Side-chain edits in an antibody Fv modelled against Enterococcus phosphoglycerate mutase

The site posed a mixed chemical problem: a helix rich in acidic side chains lay beside nonpolar patches, exposed backbone and a few arginines, so a binder had to cover oily surface while accommodating both kinds of charge. The target was the 2,3-diphosphoglycerate-dependent phosphoglycerate mutase of Enterococcus. All structures and binding effects described here were computed rather than measured.

Target sequence: MKKKIYLLRHGETTYNRKGIYQGILDSPLTEVGKQQAQTNGFLLKRKLIAVADQEIMFVSSPLERALQSSALIQKILNRNSLTLITDERLKEVNIGRWNGKNKEQIQQVHPTIDCDAFNWYFNSPDGESLFEVKERCNDFIRDLTEIEAEHVIIMAHGLFGRVFRGCLLNLSNEELLRLDVPQTGFFMIEKQHVLFITNQFDDF

Starting Fv: VH: QVQLQQSAAELARPGASVKMSCKASGYDFTDYFIHWIKQRPGQGLEWIGYIDTSDGYTEYNQKFRDKTTLTADKSSSTAYMQLSSLTSEDSAVYYCARLNRLIQTLDYWGQGTLVTVSA VL: QAVVTQESALTTSPGETVTLTCRSSTGAITTGDYANWVQEKPDHLFTGLIGGTRYKLPGVPARFSGSLIGDKAALTITGAQTEDEAIYFCALATNFRFVFGGGTKLTVL

Computed backbone of the complex, before any changes:
């Protein structure tokens, strides 16, 4: 893919702060979460300063925490023609019965679960499999390649963001599941090259 | 190159049924929904419904729900639409088209199948 | 159900800029309506041009652009050419369900 992708995770939520696993459940952004989204907005603004609006696509998960983060970023970008598209395929991994639970609550019901395993999120009986998440991720990527946009901002989630990078970079399941999921900073991806942007001076 | 090749024109009597086909080539058939659209002479376009070619799930415009049946055959990369209980109002050109889900638009269209219903 | 309305016909000349519009009976068109534009040329030749309000499909000439203008969706052809003479349909989409406008016949002198 010759497009330049800007992969973001939504800002911190109240459930993130409490160690509660959200999956498809929503909670509001914290004040720190709003600041994280705004910081990412300013960094994006600088990376896109020479890019025309018609070359940019902004796609977000439809989950409220992603929409709130995207709205803050849109204000900072302040580009009249740049509109937000939502896509269900960008949702966080559905973790089934573990939605809204913390680690201790899950261990009480499932004492044999190895919560230190890199793939433990996919052990939920009612949740999505890694295969299913990869399928919707690859479906999204395929549609994206059929559109005239050279710069793509993607607002998504922690687990999904791991799978997305894994699909683009052809990583093994173990490799992608070990990837970091920061809320401040974002990944800039072009072809097989990935750069983590945390300040205005980061560049390929 | 993406192509949707539709079956030949149909001539039918009132009350009969017709089944038309839409054969996909140039891409993986199960990766895209197929939509069906009706155009009567001198009139605009009416959306009929779609089929998810990967699992057979269908959605219909309520106007056509009792009139139409959409199916797909993965092994032949072919989508089908059956019209039942034909009337003169069913005389039209019918198109299949492929969906880009990201921007919700029909990017490639078939050439159309003319259905003529006459007594 | 929404009614999607377009100009019935427009005339332009080669090199001119022309804008086709699309209106919904249910209110202002937003990005959540995924306005899209399809071209019909003679002998029922349909080609998708634009979806998601403004995103062009591959191979669509640079002179075509999509936007929202006030309450309406718009297709603008900057520097119209004689081969642009066609019928242009607007459609609105929600959850992959489409409502088409009546089409605008564009004549290029």
């Amino acid at each position: 893919m010759k497009k330049k992708i800007y992969l973001l995770r939504h800002g911190e939520t109240t459930y993130n702060r409490k160690g509660i696993y959200q999956g498809i459940l929503d909670s509001p952004l914290t004040e720190v979460g709003k600041q994280q989204a705004q910081t990412n907005g300013f960094l994006l603004k600088r990376k896109l300063i020479a890019v025309a609006d018609q070359e940019i696509m902004f796609v977000s998960s439809p989950l409220e925490r992603a929409l709130q983060s995207s709205a803050l970023i849109q204000k900072i970008l302040n580009r009249n023609s740049l509109t937000l598209i939502t896509d269900e395929r960008l949702k966080e991994v559905n973790i089934g019965r573990w939605n809204g639970k913390n680690k201790e609550q899950i261990q009480q019901v499932h004492p044999t679960i190895d919560c230190d395993a890199f793939n433990w999120y996919f052990n939920s009986p009612d949740g999505e499999s890694l295969f299913e998440v990869k399928e919707r991720c690859n479906d999204f990527i395929r549609d994206l390649t059929e559109i005239e946009a050279e710069h793509v901002i993607i607002m998504a989630h922690g687990l999904f963001g791991r799978v997305f990078r894994g699909c683009l970079l052809n990583l093994s399941n173990e490799e992608l599941l070990r990837l970091d999921v920061p809320q401040t900073g974002f990944f800039m991806i072009e072809k097989q090259h990935v750069l983590f942007i945390t300040n205005q001076f980061d560049d390929f | 190159q993406v192509q949707l090749q539709q079956s030949a024109a149909e001539l039918a009597r009132p009350g009969a049924s017709v089944k038309m086909s839409c054969k996909a080539s140039g891409y993986d058939f199960t990766d895209y929904f197929i939509h069906w659209i009706k155009q009567r002479p001198g009139q605009g376009l009416e959306w009929i419904g779609y089929i998810d070619t990967s699992d057979g799930y269908t959605e219909y415009n309520q106007k056509f729900r009792d009139k139409t049946t959409l199916t797909a055959d993965k092994s032949s990369s072919t989508a089908y639409m059956q019209l039942s209980s034909l009337t003169s109002e069913d005389s039209a050109v019918y198109y299949c088209a492929r969906l880009n889900r990201l921007i919700q638009t029909l990017d490639y269209w078939g050439q159309g199948t003319l259905v003529t219903v006459s007594a | 159900q929404a009614v999607v309305t377009q100009e019935s016909a427009l005339t332009t000349s080669p090199g001119e800029t022309v804008t086709l519009t699309c209106r919904s009976s249910t209110g202002a068109i937003t990005t959540g309506d995924y306005a899209n534009w399809v071209q019909e040329k003679p002998d029922h030749l349909f080609t998708g041009l634009i979806g998601g309000t403004r995103y062009k499909l591959p191979g669509v000439p640079a002179r075509f652009s999509g936007s929202l203008i006030g309450d309406k969706a718009a297709l603008t052809i900057t520097g119209a050419q004689t081969e642009d003479e066609a019928i242009y349909f607007c459609a609105l989409a929600t959850n992959f369900r489409f409502v088409f406008g009546g089409g605008t016949k564009l004549t290029v002198l």

Numbering ran sequentially along each chain. Antibody residues are marked heavy-chain or light-chain, and unmarked residues belong to the target. Each trial made one edit to the best design so far, called the parent.

In trial 1, heavy-chain R to A at position 101 seemed to hurt predicted binding severely. In the parent, this CDR-H3 arginine formed a salt bridge with D139, lay against R89 despite their like charges, and hydrogen-bonded through its backbone to D143. The variant could not be placed reliably on the target. Alanine has neither the charge nor the reach for the salt bridge, which probably contributed.

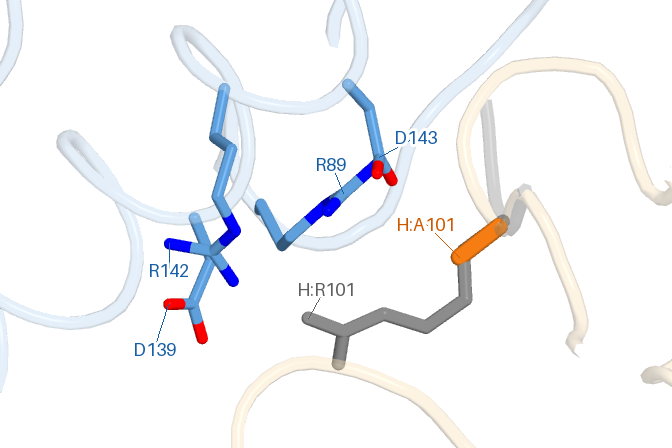
Heavy-chain R to A at position 101, laid onto the parent's pose near R89, D139, R142 and D143, with the old side chain gray, the new one orange and target residues blue. These views use one predicted model apiece and draw its polar contacts as dashes; the text counts only contacts that most of the models share.

In trial 2, light-chain L to N at position 57 amounted to a downgrade in predicted binding. This CDR-L2 leucine only grazed E146 and E148, and the asparagine grazed E148 alone. So small a change in contacts did not explain the result.

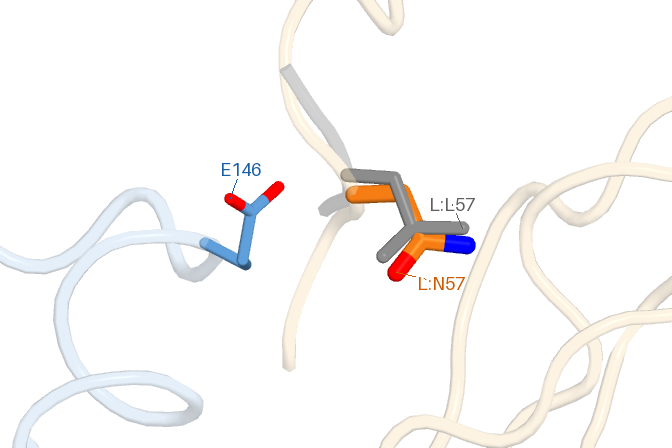
Light-chain L to N at position 57, shown with E146.

In trial 3, heavy-chain L to V at position 102 was predicted to reduce affinity sharply relative to the parent. The CDR-H3 leucine nestled among M57, V59, D87, F140, D143, L144 and I147, in a largely nonpolar hollow between strands and helix, and its backbone bonded to D143. No dependable pose emerged with valine. Being shorter and branched closer to the backbone, it probably could not fill the hollow.

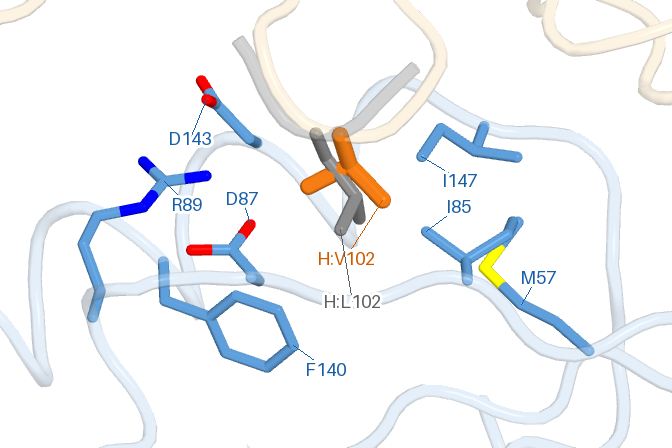
Heavy-chain L to V at position 102, shown with M57, I85, D87, R89, F140, D143 and I147.

In trial 4, with light-chain Y to W at position 34, predicted binding was comparable to the parent's. The CDR-L1 tyrosine rested on I85 and hydrogen-bonded to the backbone of T86, whereas tryptophan kept only the I85 contact. Heavy-chain L102 traded V59 for I85, and light-chain Y55 lost I147 but gained a bond to the T83 backbone. Either ring apparently covered I85 adequately, and the parent was retained.

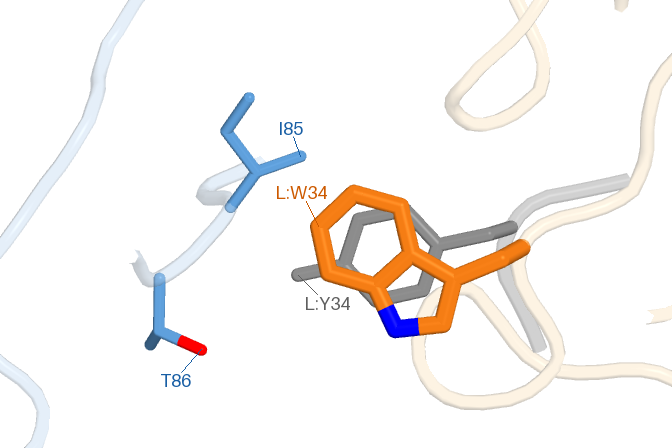
Light-chain Y to W at position 34, shown with I85 and T86.

In trial 5, the effect of light-chain Y to E at position 34 was to reduce predicted binding. Glutamate made no lasting contact with the target, giving up both I85 and T86, and a new contact between light-chain Y55 and A149 did not compensate. Since tryptophan had been tolerated without the hydrogen bond, the likelier cost was replacing a ring over I85 with a charged group.

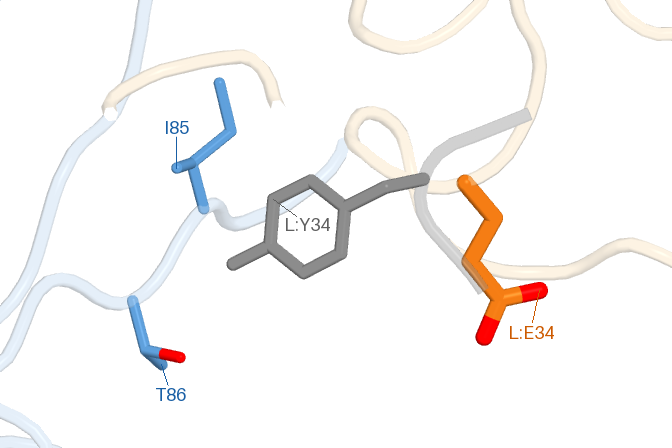
Light-chain Y to E at position 34, shown with I85 and T86.

In trial 6, according to the prediction, light-chain R to S at position 54 made the antibody better at holding the target. The CDR-L2 arginine had hydrogen-bonded to the backbones of D53, I56 and S81. Serine bonded to T83 instead, and the adjacent light-chain Y55 gained bonds to the backbones of F58 and T83. Heavy-chain N100 moved from D143 to the E146 backbone, and heavy-chain R101 lost its backbone bond to D143. The smaller side chain may have let CDR-L2 settle more closely against the target. This variant became the parent.

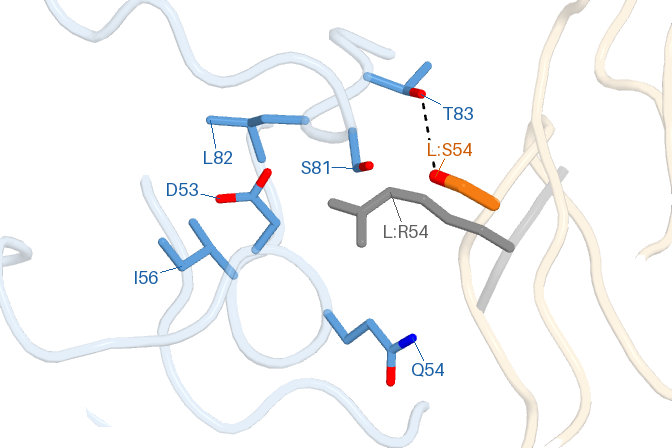
Light-chain R to S at position 54, shown with D53, Q54, I56, S81, L82 and T83.

In trial 7, light-chain G to A at position 52 appeared to hurt binding in the model. Both residues only brushed T83 and I85, but light-chain S54 lost its bond to T83 and heavy-chain L102 lost contact with I147. Heavy-chain N100 and R101 returned to their earlier interactions with D143. The added methyl group may have disturbed the fit of CDR-L2, partly undoing the preceding rearrangement.

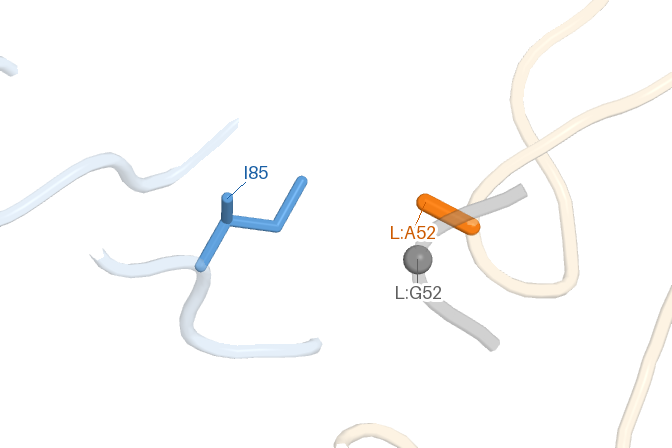
Light-chain G to A at position 52, shown with I85.

In trial 8, light-chain Y to R at position 55 was a major downgrade in predicted binding. The tyrosine lay against M57, T83 and I85 while hydrogen-bonding to the backbones of F58 and T83. With arginine, the model found no trustworthy arrangement of the complex. A flexible, charged side chain was probably a poor substitute for a ring on this mostly nonpolar patch.

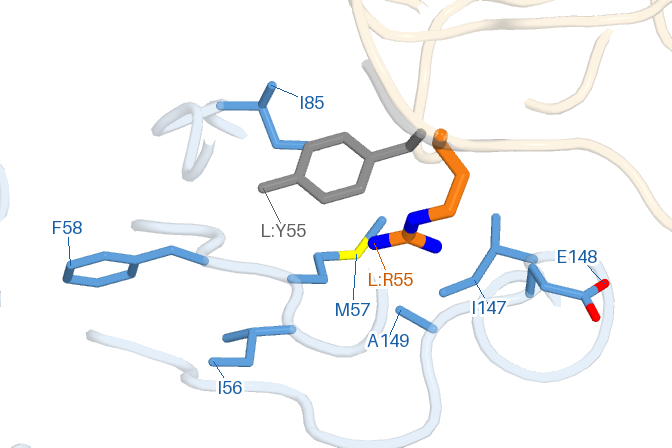
Light-chain Y to R at position 55, laid onto the parent's pose near I56, M57, F58, I85, I147, E148 and A149.

In trial 9, heavy-chain G to D at position 56 was predicted to preserve the parent's affinity. Neither residue held a contact with the target from this CDR-H2 position, so the added charge presumably had little to act on. The edit was not carried forward.

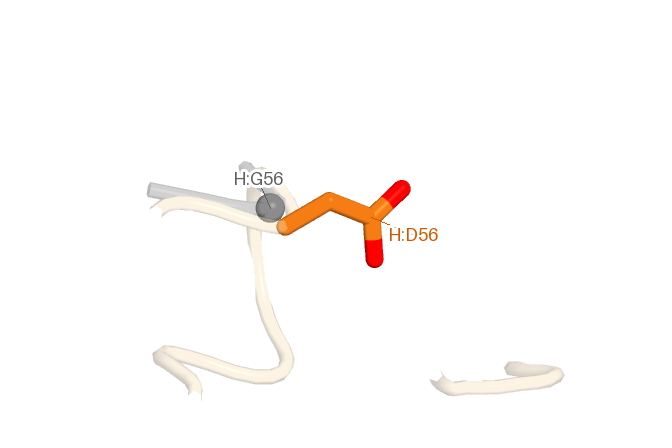
Heavy-chain G to D at position 56, with no target residue close enough to be drawn.

In trial 10, with light-chain Y to K at position 55, binding was expected to be much poorer. As with arginine, no reliable pose remained to compare with the tyrosine's packing on M57, T83 and I85. The two results suggested that length and hydrogen-bonding capacity could not replace the ring, or that positive charge was unwelcome there.

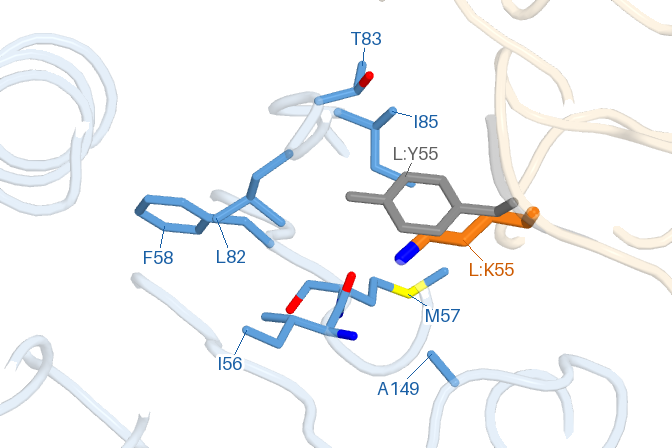
Light-chain Y to K at position 55, laid onto the parent's pose near I56, M57, F58, L82, T83, I85 and A149.

In trial 11, what heavy-chain N to L at position 100 did was boost predicted binding. The CDR-H3 asparagine had made a hydrogen bond to the E146 backbone. Leucine gave this up and lay against D143 and E146, while heavy-chain L102 regained a backbone bond to D143. Acidic side chains have nonpolar stems, and covering these may have been worth more than the lost bond. The variant became the parent.

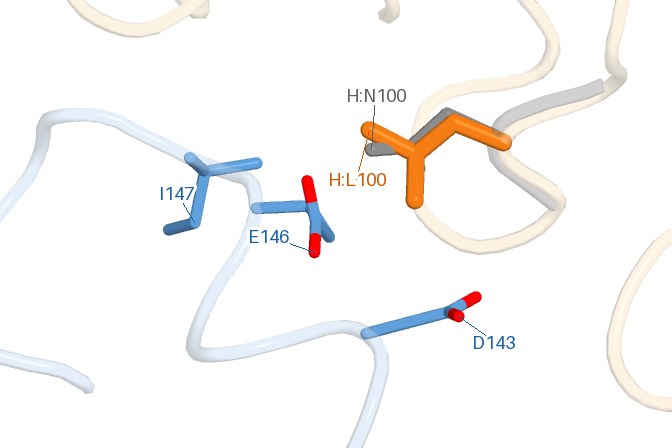
Heavy-chain N to L at position 100, shown with D143, E146 and I147.

In trial 12, the prediction was that heavy-chain L to W at position 100 made the antibody far worse at holding the target. Leucine had fitted against D143 and E146, but tryptophan yielded no credible pose. Nonpolar character alone was apparently insufficient, and the large ring system probably crowded the helix.

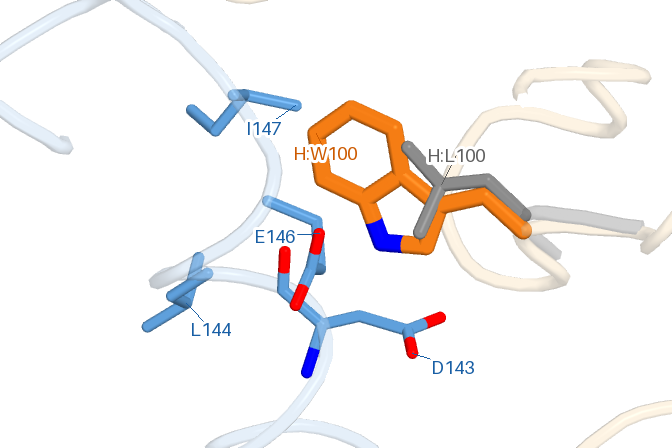
Heavy-chain L to W at position 100, laid onto the parent's pose near D143, L144, E146 and I147.

In trial 13, heavy-chain L to D at position 100 seemed to hurt modelled binding badly. The complex again could not be placed with confidence. Aspartate is close in size to both asparagine and leucine, which pointed to charge as the cause, since its carboxylate would have faced the acidic D143 and E146.

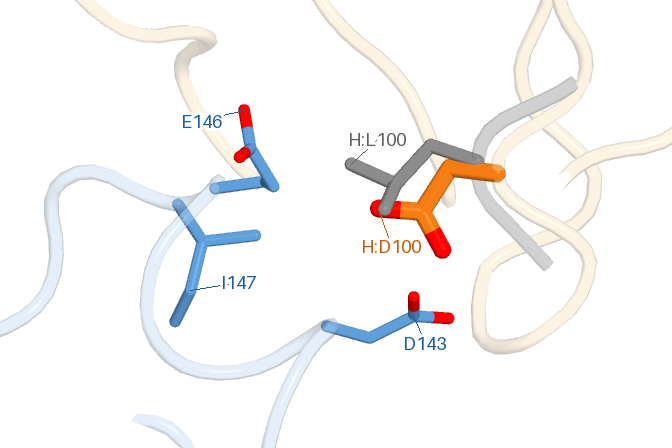
Heavy-chain L to D at position 100, laid onto the parent's pose near D143, E146 and I147.

In trial 14, heavy-chain R to K at position 101 counted as an upgrade in predicted binding. Lysine kept the salt bridge with D139 and the contact with R89, and restored the backbone bond to D143. Light-chain Y55 gained packing against T83, while light-chain K56 lost a salt bridge with E148. The slimmer cation may have fitted more easily between D139 and R89, although the like charges stayed close. This variant became the parent.

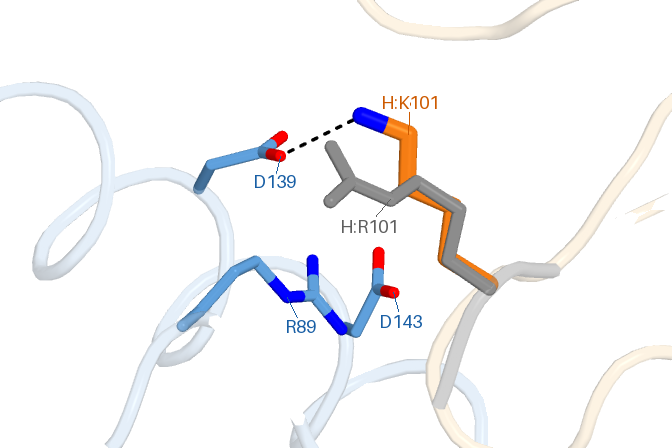
Heavy-chain R to K at position 101, shown with R89, D139 and D143.

In trial 15, heavy-chain K to E at position 101 was predicted to reduce affinity greatly relative to the parent. Glutamate formed a salt bridge with R89, but lost the one with D139 and the backbone bond to D143, and it brought negative charge close to D87 and D143. Together with the alanine result, this suggested that the surrounding acids mattered more than R89 and called for a cation.

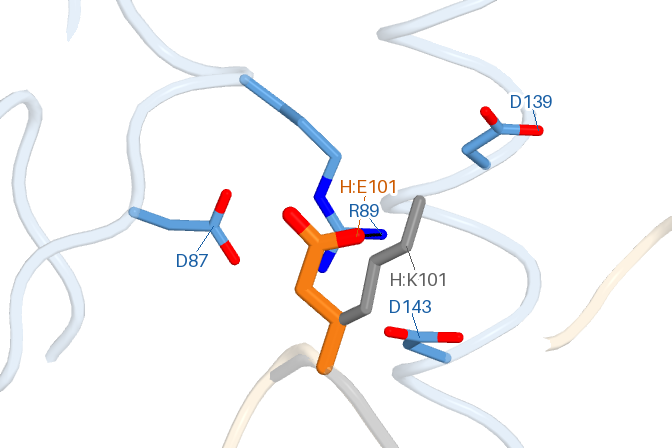
Heavy-chain K to E at position 101, shown with D87, R89, D139 and D143.

In trial 16, heavy-chain G to D at position 56 was tried on the updated parent, and predicted binding was again comparable. The position had no persistent target contact before or after the edit, and glycine was retained.

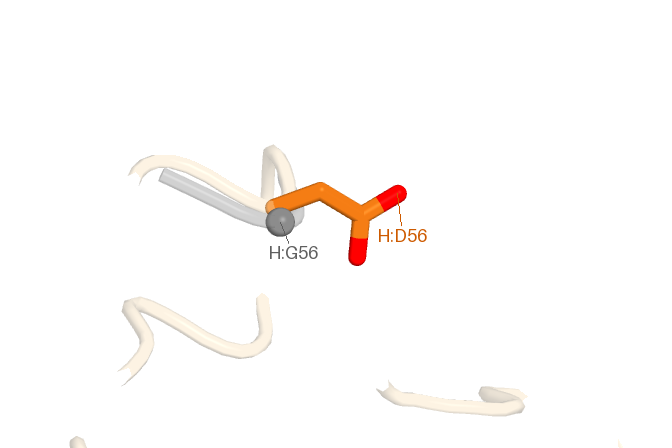
Heavy-chain G to D at position 56, with no target residue near enough to appear.

The best design overall carried three edits: light-chain R to S at position 54, heavy-chain N to L at position 100 and heavy-chain R to K at position 101. Its interface was modelled with confidence, and it was predicted to bind far better than the starting Fv.

Final Fv: VH: QVQLQQSAAELARPGASVKMSCKASGYDFTDYFIHWIKQRPGQGLEWIGYIDTSDGYTEYNQKFRDKTTLTADKSSSTAYMQLSSLTSEDSAVYYCARLLKLIQTLDYWGQGTLVTVSA VL: QAVVTQESALTTSPGETVTLTCRSSTGAITTGDYANWVQEKPDHLFTGLIGGTSYKLPGVPARFSGSLIGDKAALTITGAQTEDEAIYFCALATNFRFVFGGGTKLTVL

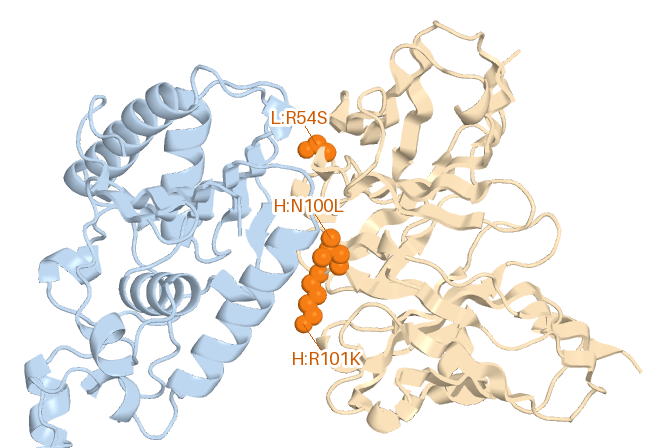
The whole final complex, with the target pale blue, the antibody pale orange and the side chains that differ from the start as orange spheres.

For this target, the predictions favored an interface carried by CDR-H3 and CDR-L2. In CDR-H3, they favored leucine at heavy-chain position 102 to fill the hollow lined by M57, F140, L144 and I147, a cation at 101 to pair with D139 (lysine over arginine), and a medium-sized nonpolar side chain at 100 against D143 and E146. Salt bridges from heavy-chain D31 to R142 and from heavy-chain R98 to E146 appeared in both the starting and final designs, but were not tested.

On the light chain, the predictions favored tyrosine at position 55 over M57, T83 and I85, the small polar serine at 54 beside T83, and an aromatic ring at 34 over I85, with glycine kept at 52 and leucine at 57. They weighed against acids at heavy-chain positions 100 and 101, excess bulk at 100, alanine at 101 and valine at 102, and against charged replacements for the light-chain rings at 34 and 55.